# Refining a helical minibinder against a Spo0A homolog

The target was a bacterial stage 0 sporulation protein A (Spo0A) homolog, possibly only one domain of the full protein. Its binding site spanned a helix bearing Y93 and F96, the neighbouring loop and strand from Q99 to P105, nearby helices, and the C-terminal end around I241.

Target sequence: MINIAICDDNKAMLDYLSREIGECFQEALVNTKISSFDSGKAFVLSHRSTPFDVVFLDIVMPDINGFDVAKIVRQISDETYIIFITTENNLVYDSFDFQPFNFIPKGKTHILEQKLKQVIEKLIIHISAREKVFINGALDSKHYVSPMEILYIKSNVNNAEFHLKSDTEYVRCKLDIIFSSLNHYIFARPHNRFIVNMKHIKRINFPTCEILLDNGETLPISRGYKKIFEQEYIQFTRNFI

The starting design was a 67-residue minibinder with three helices.

Starting binder sequence: DDDDDDDREVFRLAGSTFTALYESDKDIDPLALEALDAAFAYVRGFDRERVRRRLEAIAEEAARRLQ

In silico complex, binder last:
Amino acid sequence: MINIAICDDNKAMLDYLSREIGECFQEALVNTKISSFDSGKAFVLSHRSTPFDVVFLDIVMPDINGFDVAKIVRQISDETYIIFITTENNLVYDSFDFQPFNFIPKGKTHILEQKLKQVIEKLIIHISAREKVFINGALDSKHYVSPMEILYIKSNVNNAEFHLKSDTEYVRCKLDIIFSSLNHYIFARPHNRFIVNMKHIKRINFPTCEILLDNGETLPISRGYKKIFEQEYIQFTRNFI
Amino acid sequence: DDDDDDDREVFRLAGSTFTALYESDKDIDPLALEALDAAFAYVRGFDRERVRRRLEAIAEEAARRLQ
């Protein structure tokens, strides 16, 4: 369940955004809880008590500036997604300091609806790609890790080797089963014996069928997987670049 | 260290591209929104070189449309 805040001092806009944002997530079959705040101070009070996953935030509000609100959000967590929605388009330059997910100008209703849908579709992909991965490792090492901890997974007969940033963990499981349990937004299969986290790819040499990872290791691309892997990587770049 | 200067240049390119394309209230040019998407991707830090190249291509297309 994703906890969402909407913060705008205009009550008609709050009602509109709550409906439109709710419909976008409902169409994507994503379970959400939406809380509306008609003041920045009311939002901040609630966020300090129980932080939201996402905040849709107006910048110009009478009680507290939305940038000051965003500053407080960033003091609490870098993981909260901030989406600015404002009539003040010239403030886009200043918004970058707060590491927002996006900035949506308030325009005509149909344009706002289109942009909200596009942003939320991309947001859902980014949230899904963050979901923790369960590792049922050997030697009683059952735990969850961030997907970013996983560089690649290698098949070794009856074991899968999870090559993490910190260590290597061994799981008695077939690679096919592991791959089916992973999100395919950032995990792809370039080879029968490998699953790669595409966020850790430094570069791909398609003519030589080699993947260079950020840590300097190389992984092969097999002929049977090359076309599919190339398509997956292109989609990955569209979603995250 | 000059990392902040590089970041400011990317942000200025994205902001100027957005501003140049977003002068009409009728419709927001999709290219203006693409420029913002690229800038926010750059802030997130993944594959900064490719994101910069994408933003430059967007800015070139924007300039062509405004001629």

All structures and effects described here came from computational prediction, not measurement, and real binding may differ. Each candidate was made from, and compared with, the best design up to that point, called the parent sequence.

## 1. Candidate F11Y

Note on F11Y: predicted binding went up sharply. In the binder's first helix, F11 had rested against the target's F96. Tyrosine kept that contact and also reached the target's Y93, while the binder's V43 gained a contact with F96.

Tyrosine retains the phenylalanine ring and adds a hydroxyl that tolerates solvent. No new hydrogen bond appeared, so fuller coverage of this aromatic patch was the likelier benefit. This candidate became the parent sequence.

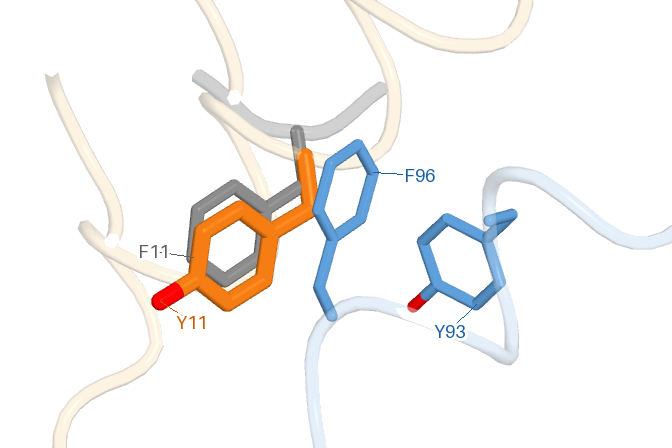
F11Y beside the target's Y93 and F96, with the old side chain in gray, the new one in orange and target residues in blue. Throughout, dashed lines are the polar contacts of just the one model drawn; the text follows the consensus of the predictions, so the two can differ.

## 2. Candidate F18P and F40Q

With F18P and F40Q, the modelled complex seemed far more loosely bound, and the binder could no longer be placed reliably. In the parent sequence, F18 in the first helix had lain against the target's N89 and P105. F40 in the second helix had met the target's F96 and the stretch from P100 to F103.

Proline disrupts a helix's backbone hydrogen bonding, and glutamine replaces a nonpolar ring with a flexible polar group. Either could have done harm, and this pairing could not separate them. Both were discarded.

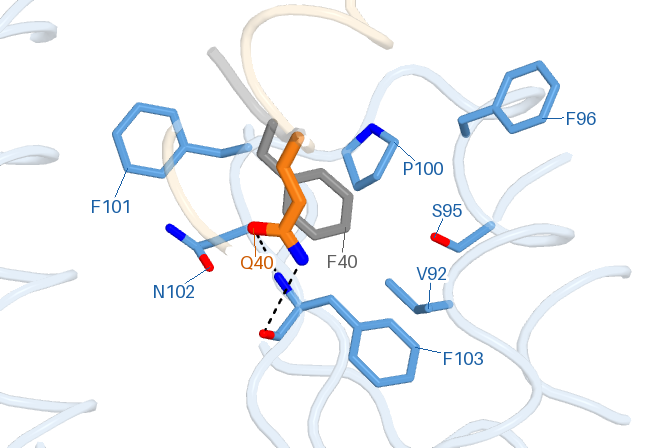
F40Q with the target's V92, S95, F96 and P100 to F103.

## 3. Candidate R50Y

R50Y was predicted to be strongly detrimental to binding, relative to the parent sequence. R50, in the binder's third helix, had hydrogen-bonded to the target's Y233 and leaned on I241. Tyrosine kept only the I241 contact, and the binder's A41 also came to touch that residue.

These small changes did not explain so large a decline. A broad, rigid ring may have fitted poorly near the target's C-terminus, where a flexible side chain could adapt. R50 was retained.

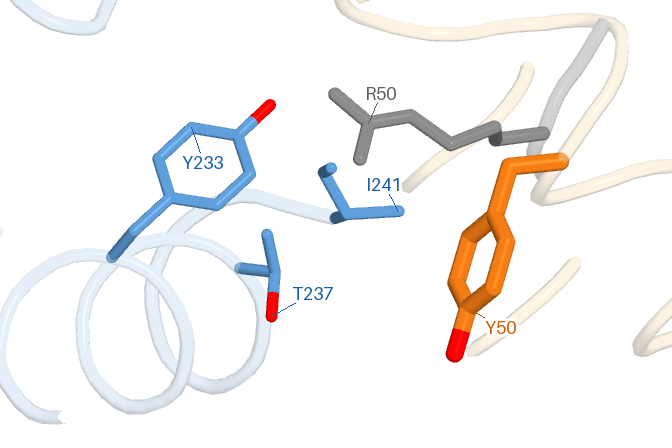
R50Y with the target's Y233, T237 and I241.

## 4. Candidate G15A

Note on G15A: binding was expected to go up. G15, in the binder's first helix, had only grazed the target's V92, whereas alanine settled against Y93. Elsewhere, the binder's A41 gained the target's I241 and its F46 exchanged K199 for T237. The binder's L33 and R44 lost contact with the target's K115 and H126, respectively.

Alanine's methyl group plausibly filled a small gap beside the aromatic patch. It also favors a helix more than glycine does, which may have steadied this segment. G15A joined F11Y in the parent sequence.

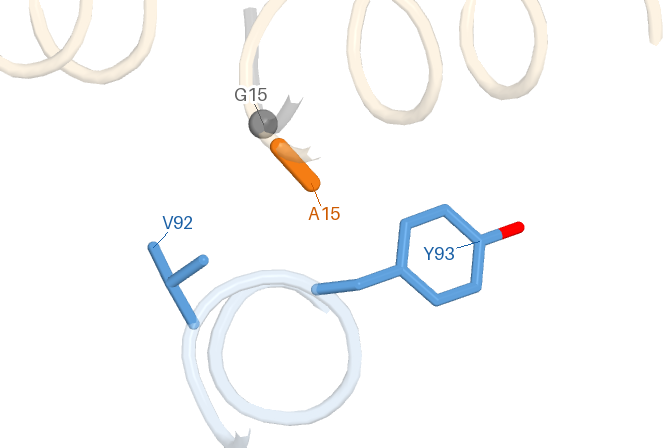
G15A with the target's V92 and Y93.

## 5. Candidate A39L

With A39L, the predicted complex seemed more loosely bound. Position 39, in the binder's second helix, touched the target's F96 as either alanine or leucine, so the extra bulk found no new partner. Meanwhile, the binder's D37 moved its salt bridge from the target's K115 to K122, its A41 left I241, and its F46 traded T237 for K199.

The rearrangement suggested that leucine crowded a space already suited to alanine and nudged the helix along the site. A39 was kept.

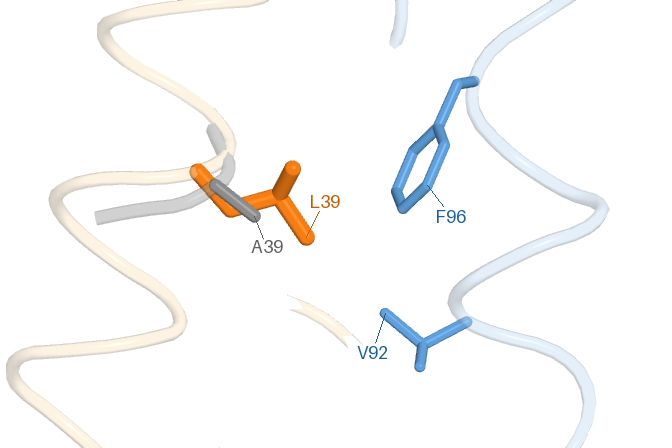
A39L with the target's V92 and F96.

## 6. Candidate R54Q

R54Q was likely neutral for predicted binding, relative to the parent sequence. In the binder's third helix, both arginine and glutamine made only glancing contact with the target's I241. The positive charge apparently mattered little at this edge of the interface. The substitution was not carried forward.

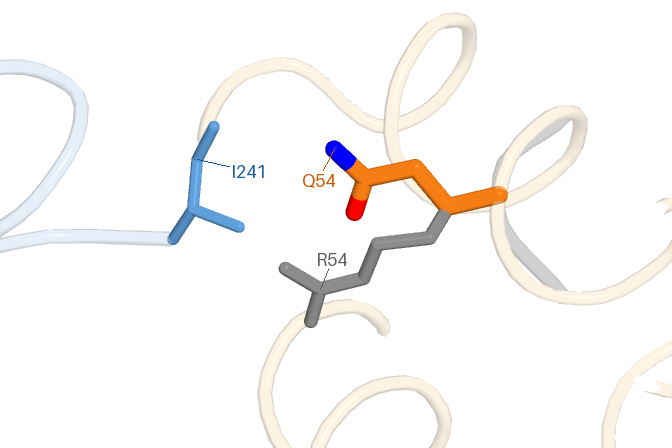
R54Q near the target's I241.

## 7. Candidate V10F and R50E

Note on V10F and R50E: modelled binding stayed put. Position 10, in the binder's first helix, had no consistent target contact with either side chain. At position 50, glutamate only brushed the target's I241, against which arginine had rested. The binder's L33 and D47 picked up the target's I111 and I241, respectively.

Unless the substitutions offset each other, position 50 did not need a positive charge. That made tyrosine's shape a more plausible problem in candidate 3 than the loss of arginine. The parent sequence was unchanged.

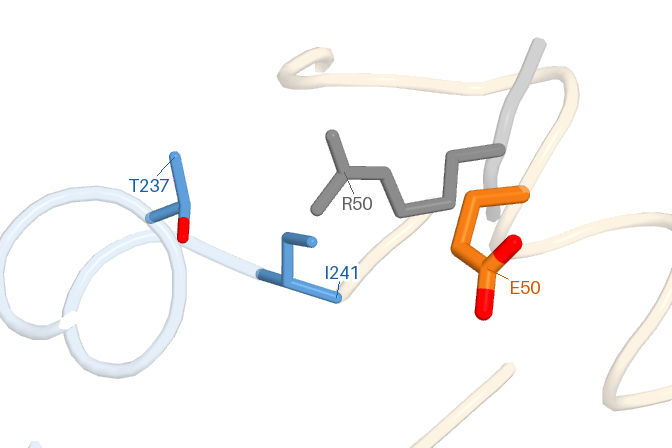
R50E with the target's T237 and I241.

## 8. Candidate F18N

With F18N, the complex was predicted to be much more loosely bound. The binder's F18 had covered the target's N89 and P105, but with asparagine no dependable binding arrangement emerged.

This time position 18 was changed alone, which marked it as a probable anchor. Aromatic rings stack well against proline, and a short polar amide cannot supply that surface. Losing this ring might also have been enough to account for candidate 2. F18 stayed.

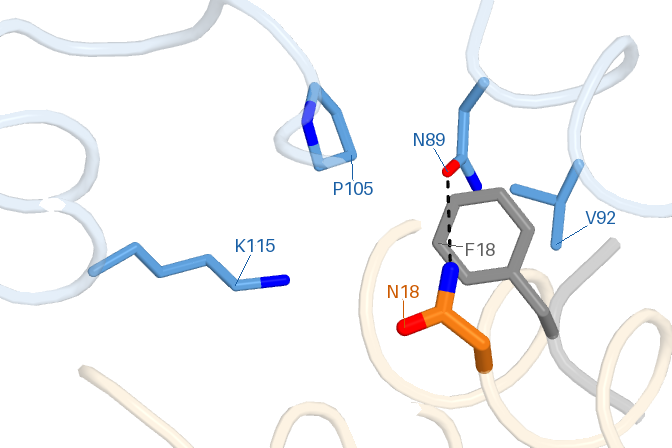
F18N with the target's N89, V92, P105 and K115.

## 9. Candidate L36F

Relative to the parent sequence, L36F was expected to be highly detrimental to binding. L36, in the binder's second helix, had sat against the target's P105. Phenylalanine instead met the target's V92, N102 and F103. The binder's F18 lost the target's N89, its A41 lost I241, and its D37 switched from K115 to K122.

The ring touched more of the target but seemed to displace its neighbours in doing so. A longer set of contacts at one position did not mean a better overall fit. L36 was retained.

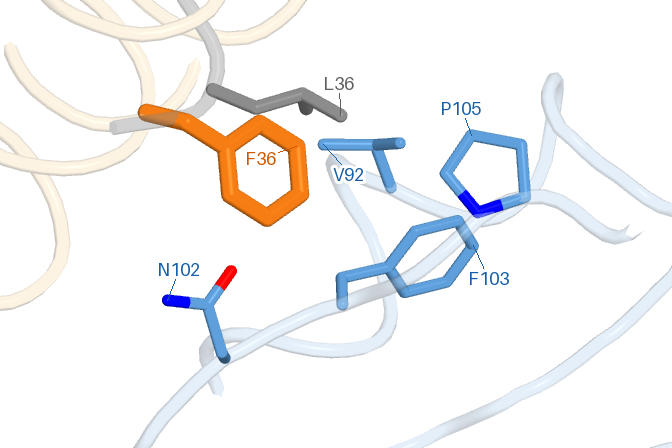
L36F with the target's V92, N102, F103 and P105.

## 10. Candidate F40L

Note on F40L: computed binding went down. The binder's F40 had spread across the target's V92, F96 and P100 to F103. Leucine held F96, P100 and N102 but lost V92, F101 and F103. The binder's L36 picked up the target's F96 and F103, evidently without making up the difference.

Leucine is hydrophobic too, so the decline suggested that this pocket preferred a flat ring to a branched side chain. The substitution was dropped.

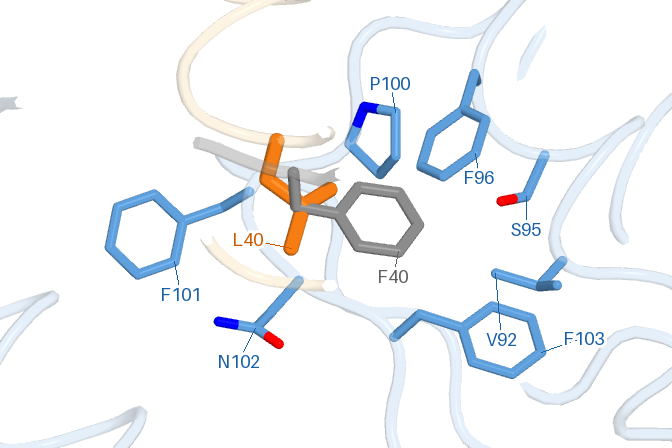
F40L with the target's V92, S95, F96 and P100 to F103.

## 11. Candidate D5E and T19L

With D5E and T19L, the modelled complex seemed more tightly bound. Both lay in the binder's first helix. Position 5 made no lasting target contact before or after. T19 had made none either, but leucine reached the target's N89, N90 and V92, and the neighbouring binder residue F18 gained V92.

Leucine's longer nonpolar side chain plausibly extended the buried surface around F18. The contacts pointed toward T19L, but neither substitution was tested alone, and both introduce residues that favor helices. Both entered the parent sequence.

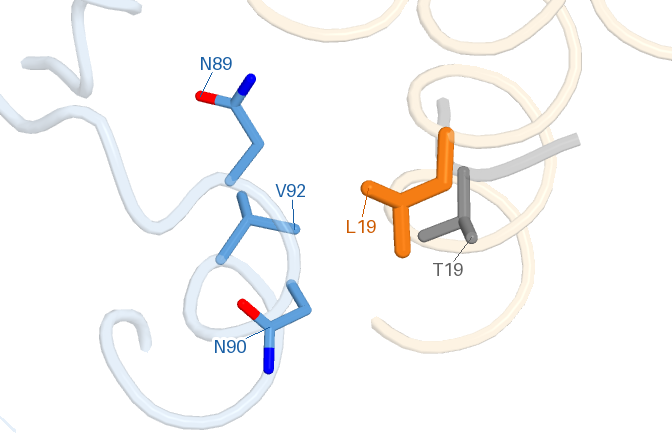
T19L with the target's N89, N90 and V92.

## 12. Candidate R12K and L36R

R12K and L36R together were likely detrimental to predicted binding. Position 12, in the binder's first helix, lay against the target's Y93 as either arginine or lysine. At position 36, arginine gave up the target's P105 and hydrogen-bonded to N102. The binder's Y22 gained a hydrogen bond to the target's K115, while its D37 shifted from K115 to K122 and its F18 lost N89.

The new hydrogen bonds brought no net benefit. A long, charged residue in leucine's largely nonpolar space was the likelier cause, although R12K could not be excluded. Neither was kept.

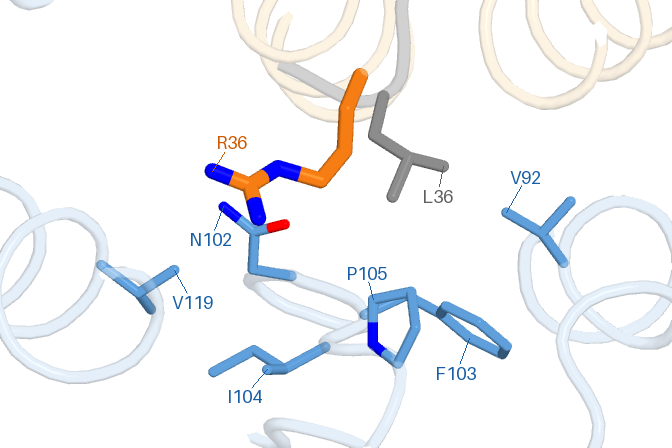
L36R with the target's V92, N102 to P105 and V119.

## 13. Candidate D47H

Note on D47H: binding was predicted to stay about level. D47, in the loop between the binder's second and third helices, had no regular target partner. Histidine reached the target's I241, while the binder's L36 lost P105. The added contact at this rim apparently offered little overall, and D47 remained.

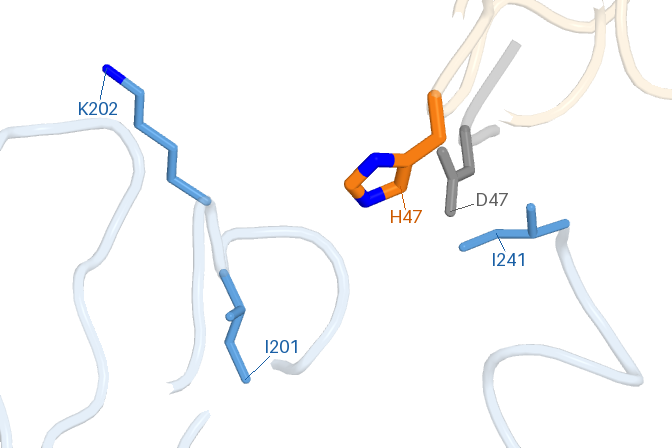
D47H with the target's I201, K202 and I241.

## 14. Candidate L36F

With L36F, now made in the parent sequence carrying D5E and T19L, the predicted complex seemed far more loosely bound. Phenylalanine again left the target's P105, this time for V92 and F103. The binder's F18 lost the target's V92, its A41 lost I241, and its F46 exchanged T237 for K199. New hydrogen bonds from the binder's R50 to the target's Y233, and from R54 to the I241 backbone, did not compensate.

Every larger residue tried at position 36 cost F18 a contact, suggesting that crowding here disturbed that anchor. L36 stayed.

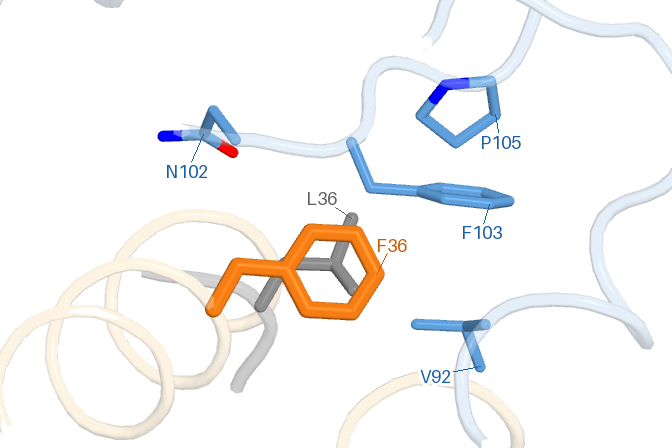
L36F with the target's V92, N102, F103 and P105.

## 15. Candidate D3E

D3E was expected to be neutral for binding, relative to the parent sequence. Position 3, near the start of the binder's first helix, had no stable target contact in either form. Lengthening an acidic side chain there left the interface as it was, and the substitution was not adopted.

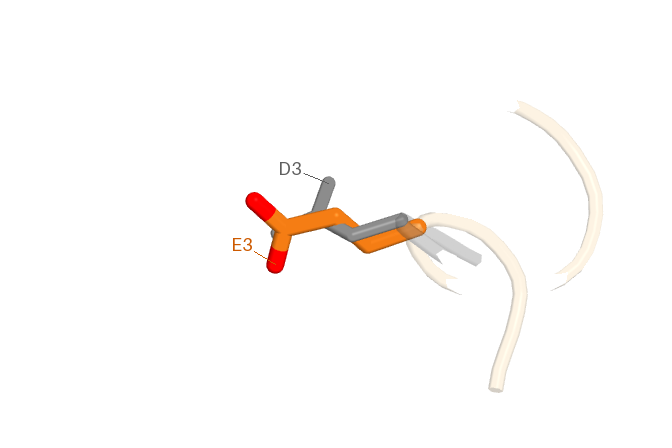
D3E, with no target residue close enough to be drawn.

## 16. Candidate R8K

Note on R8K: computed binding held steady. In the binder's first helix, arginine and lysine each just skimmed the target's Y93. Both are long and positively charged, and so slight a contact probably could not distinguish them. R8 was kept.

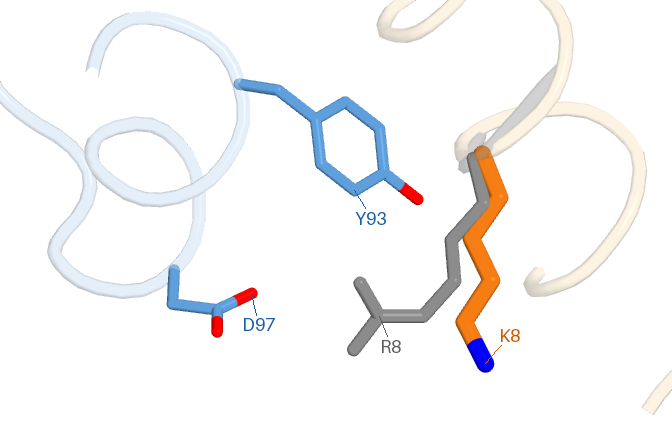
R8K with the target's Y93 and D97.

## 17. Candidate F40H

With F40H, the modelled complex seemed just as tightly bound. Histidine preserved the contacts of the binder's F40 with the target's F96 and P100 to F103. Elsewhere, the binder's L36 lost the target's P105, its A41 lost I241, and its F46 traded T237 for K199.

Histidine is more polar than leucine, yet it was tolerated where leucine was not. This supported the inference that ring shape mattered more here than hydrophobicity alone. With no gain, F40 remained.

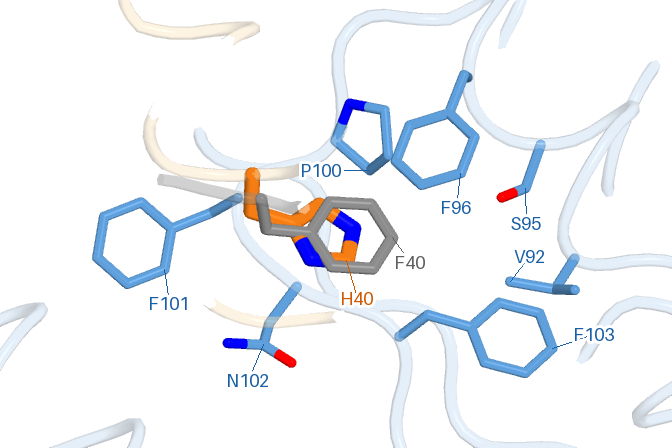
F40H with the target's V92, S95, F96 and P100 to F103.

## The best design

Candidate 11 was the best overall, carrying D5E, F11Y, G15A and T19L, all in the first helix. It was predicted to bind far better than the starting design, and its interface was modelled with confidence.

Final binder sequence: DDDDEDDREVYRLAASTFLALYESDKDIDPLALEALDAAFAYVRGFDRERVRRRLEAIAEEAARRLQ

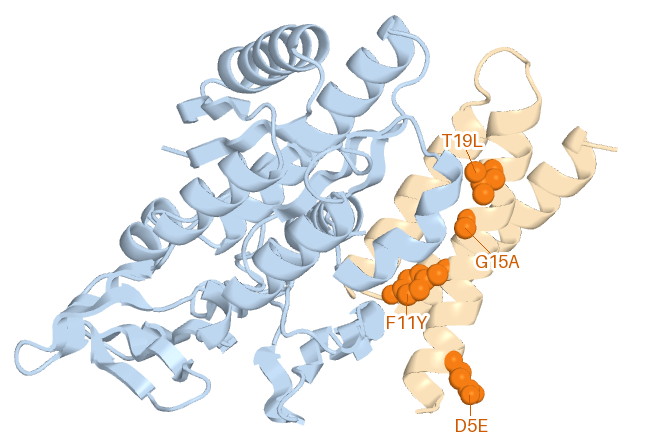
The whole final complex, with the target in pale blue, the binder in pale orange and side chains that differ from the start as orange spheres.

## What this target wants from a binder

The predictions favored aromatic rings at three binder positions. These were tyrosine at 11 against the target's Y93 and F96, phenylalanine at 18 against N89, V92 and P105, and phenylalanine or histidine at 40 against F96 and P100 to F103. Around them, the predictions favored closely fitting nonpolar residues: alanine at 15 and 39, leucine at 36, and probably leucine at 19.

The binder's D27 and D37 formed salt bridges with the target's K108 and K115, its R44 hydrogen-bonded to the F101 backbone, and its F46 covered the C-terminal patch from F236 to I241. None was substituted, so their importance remained untested. The changes tried at binder positions 3, 8, 10, 47 and 54 made little predicted difference.

The predictions argued against removing the ring at binder position 18 or 40, adding bulk at 36 or 39, and placing tyrosine at 50. They favored filling gaps along the first helix while leaving the existing fit of the second helix undisturbed.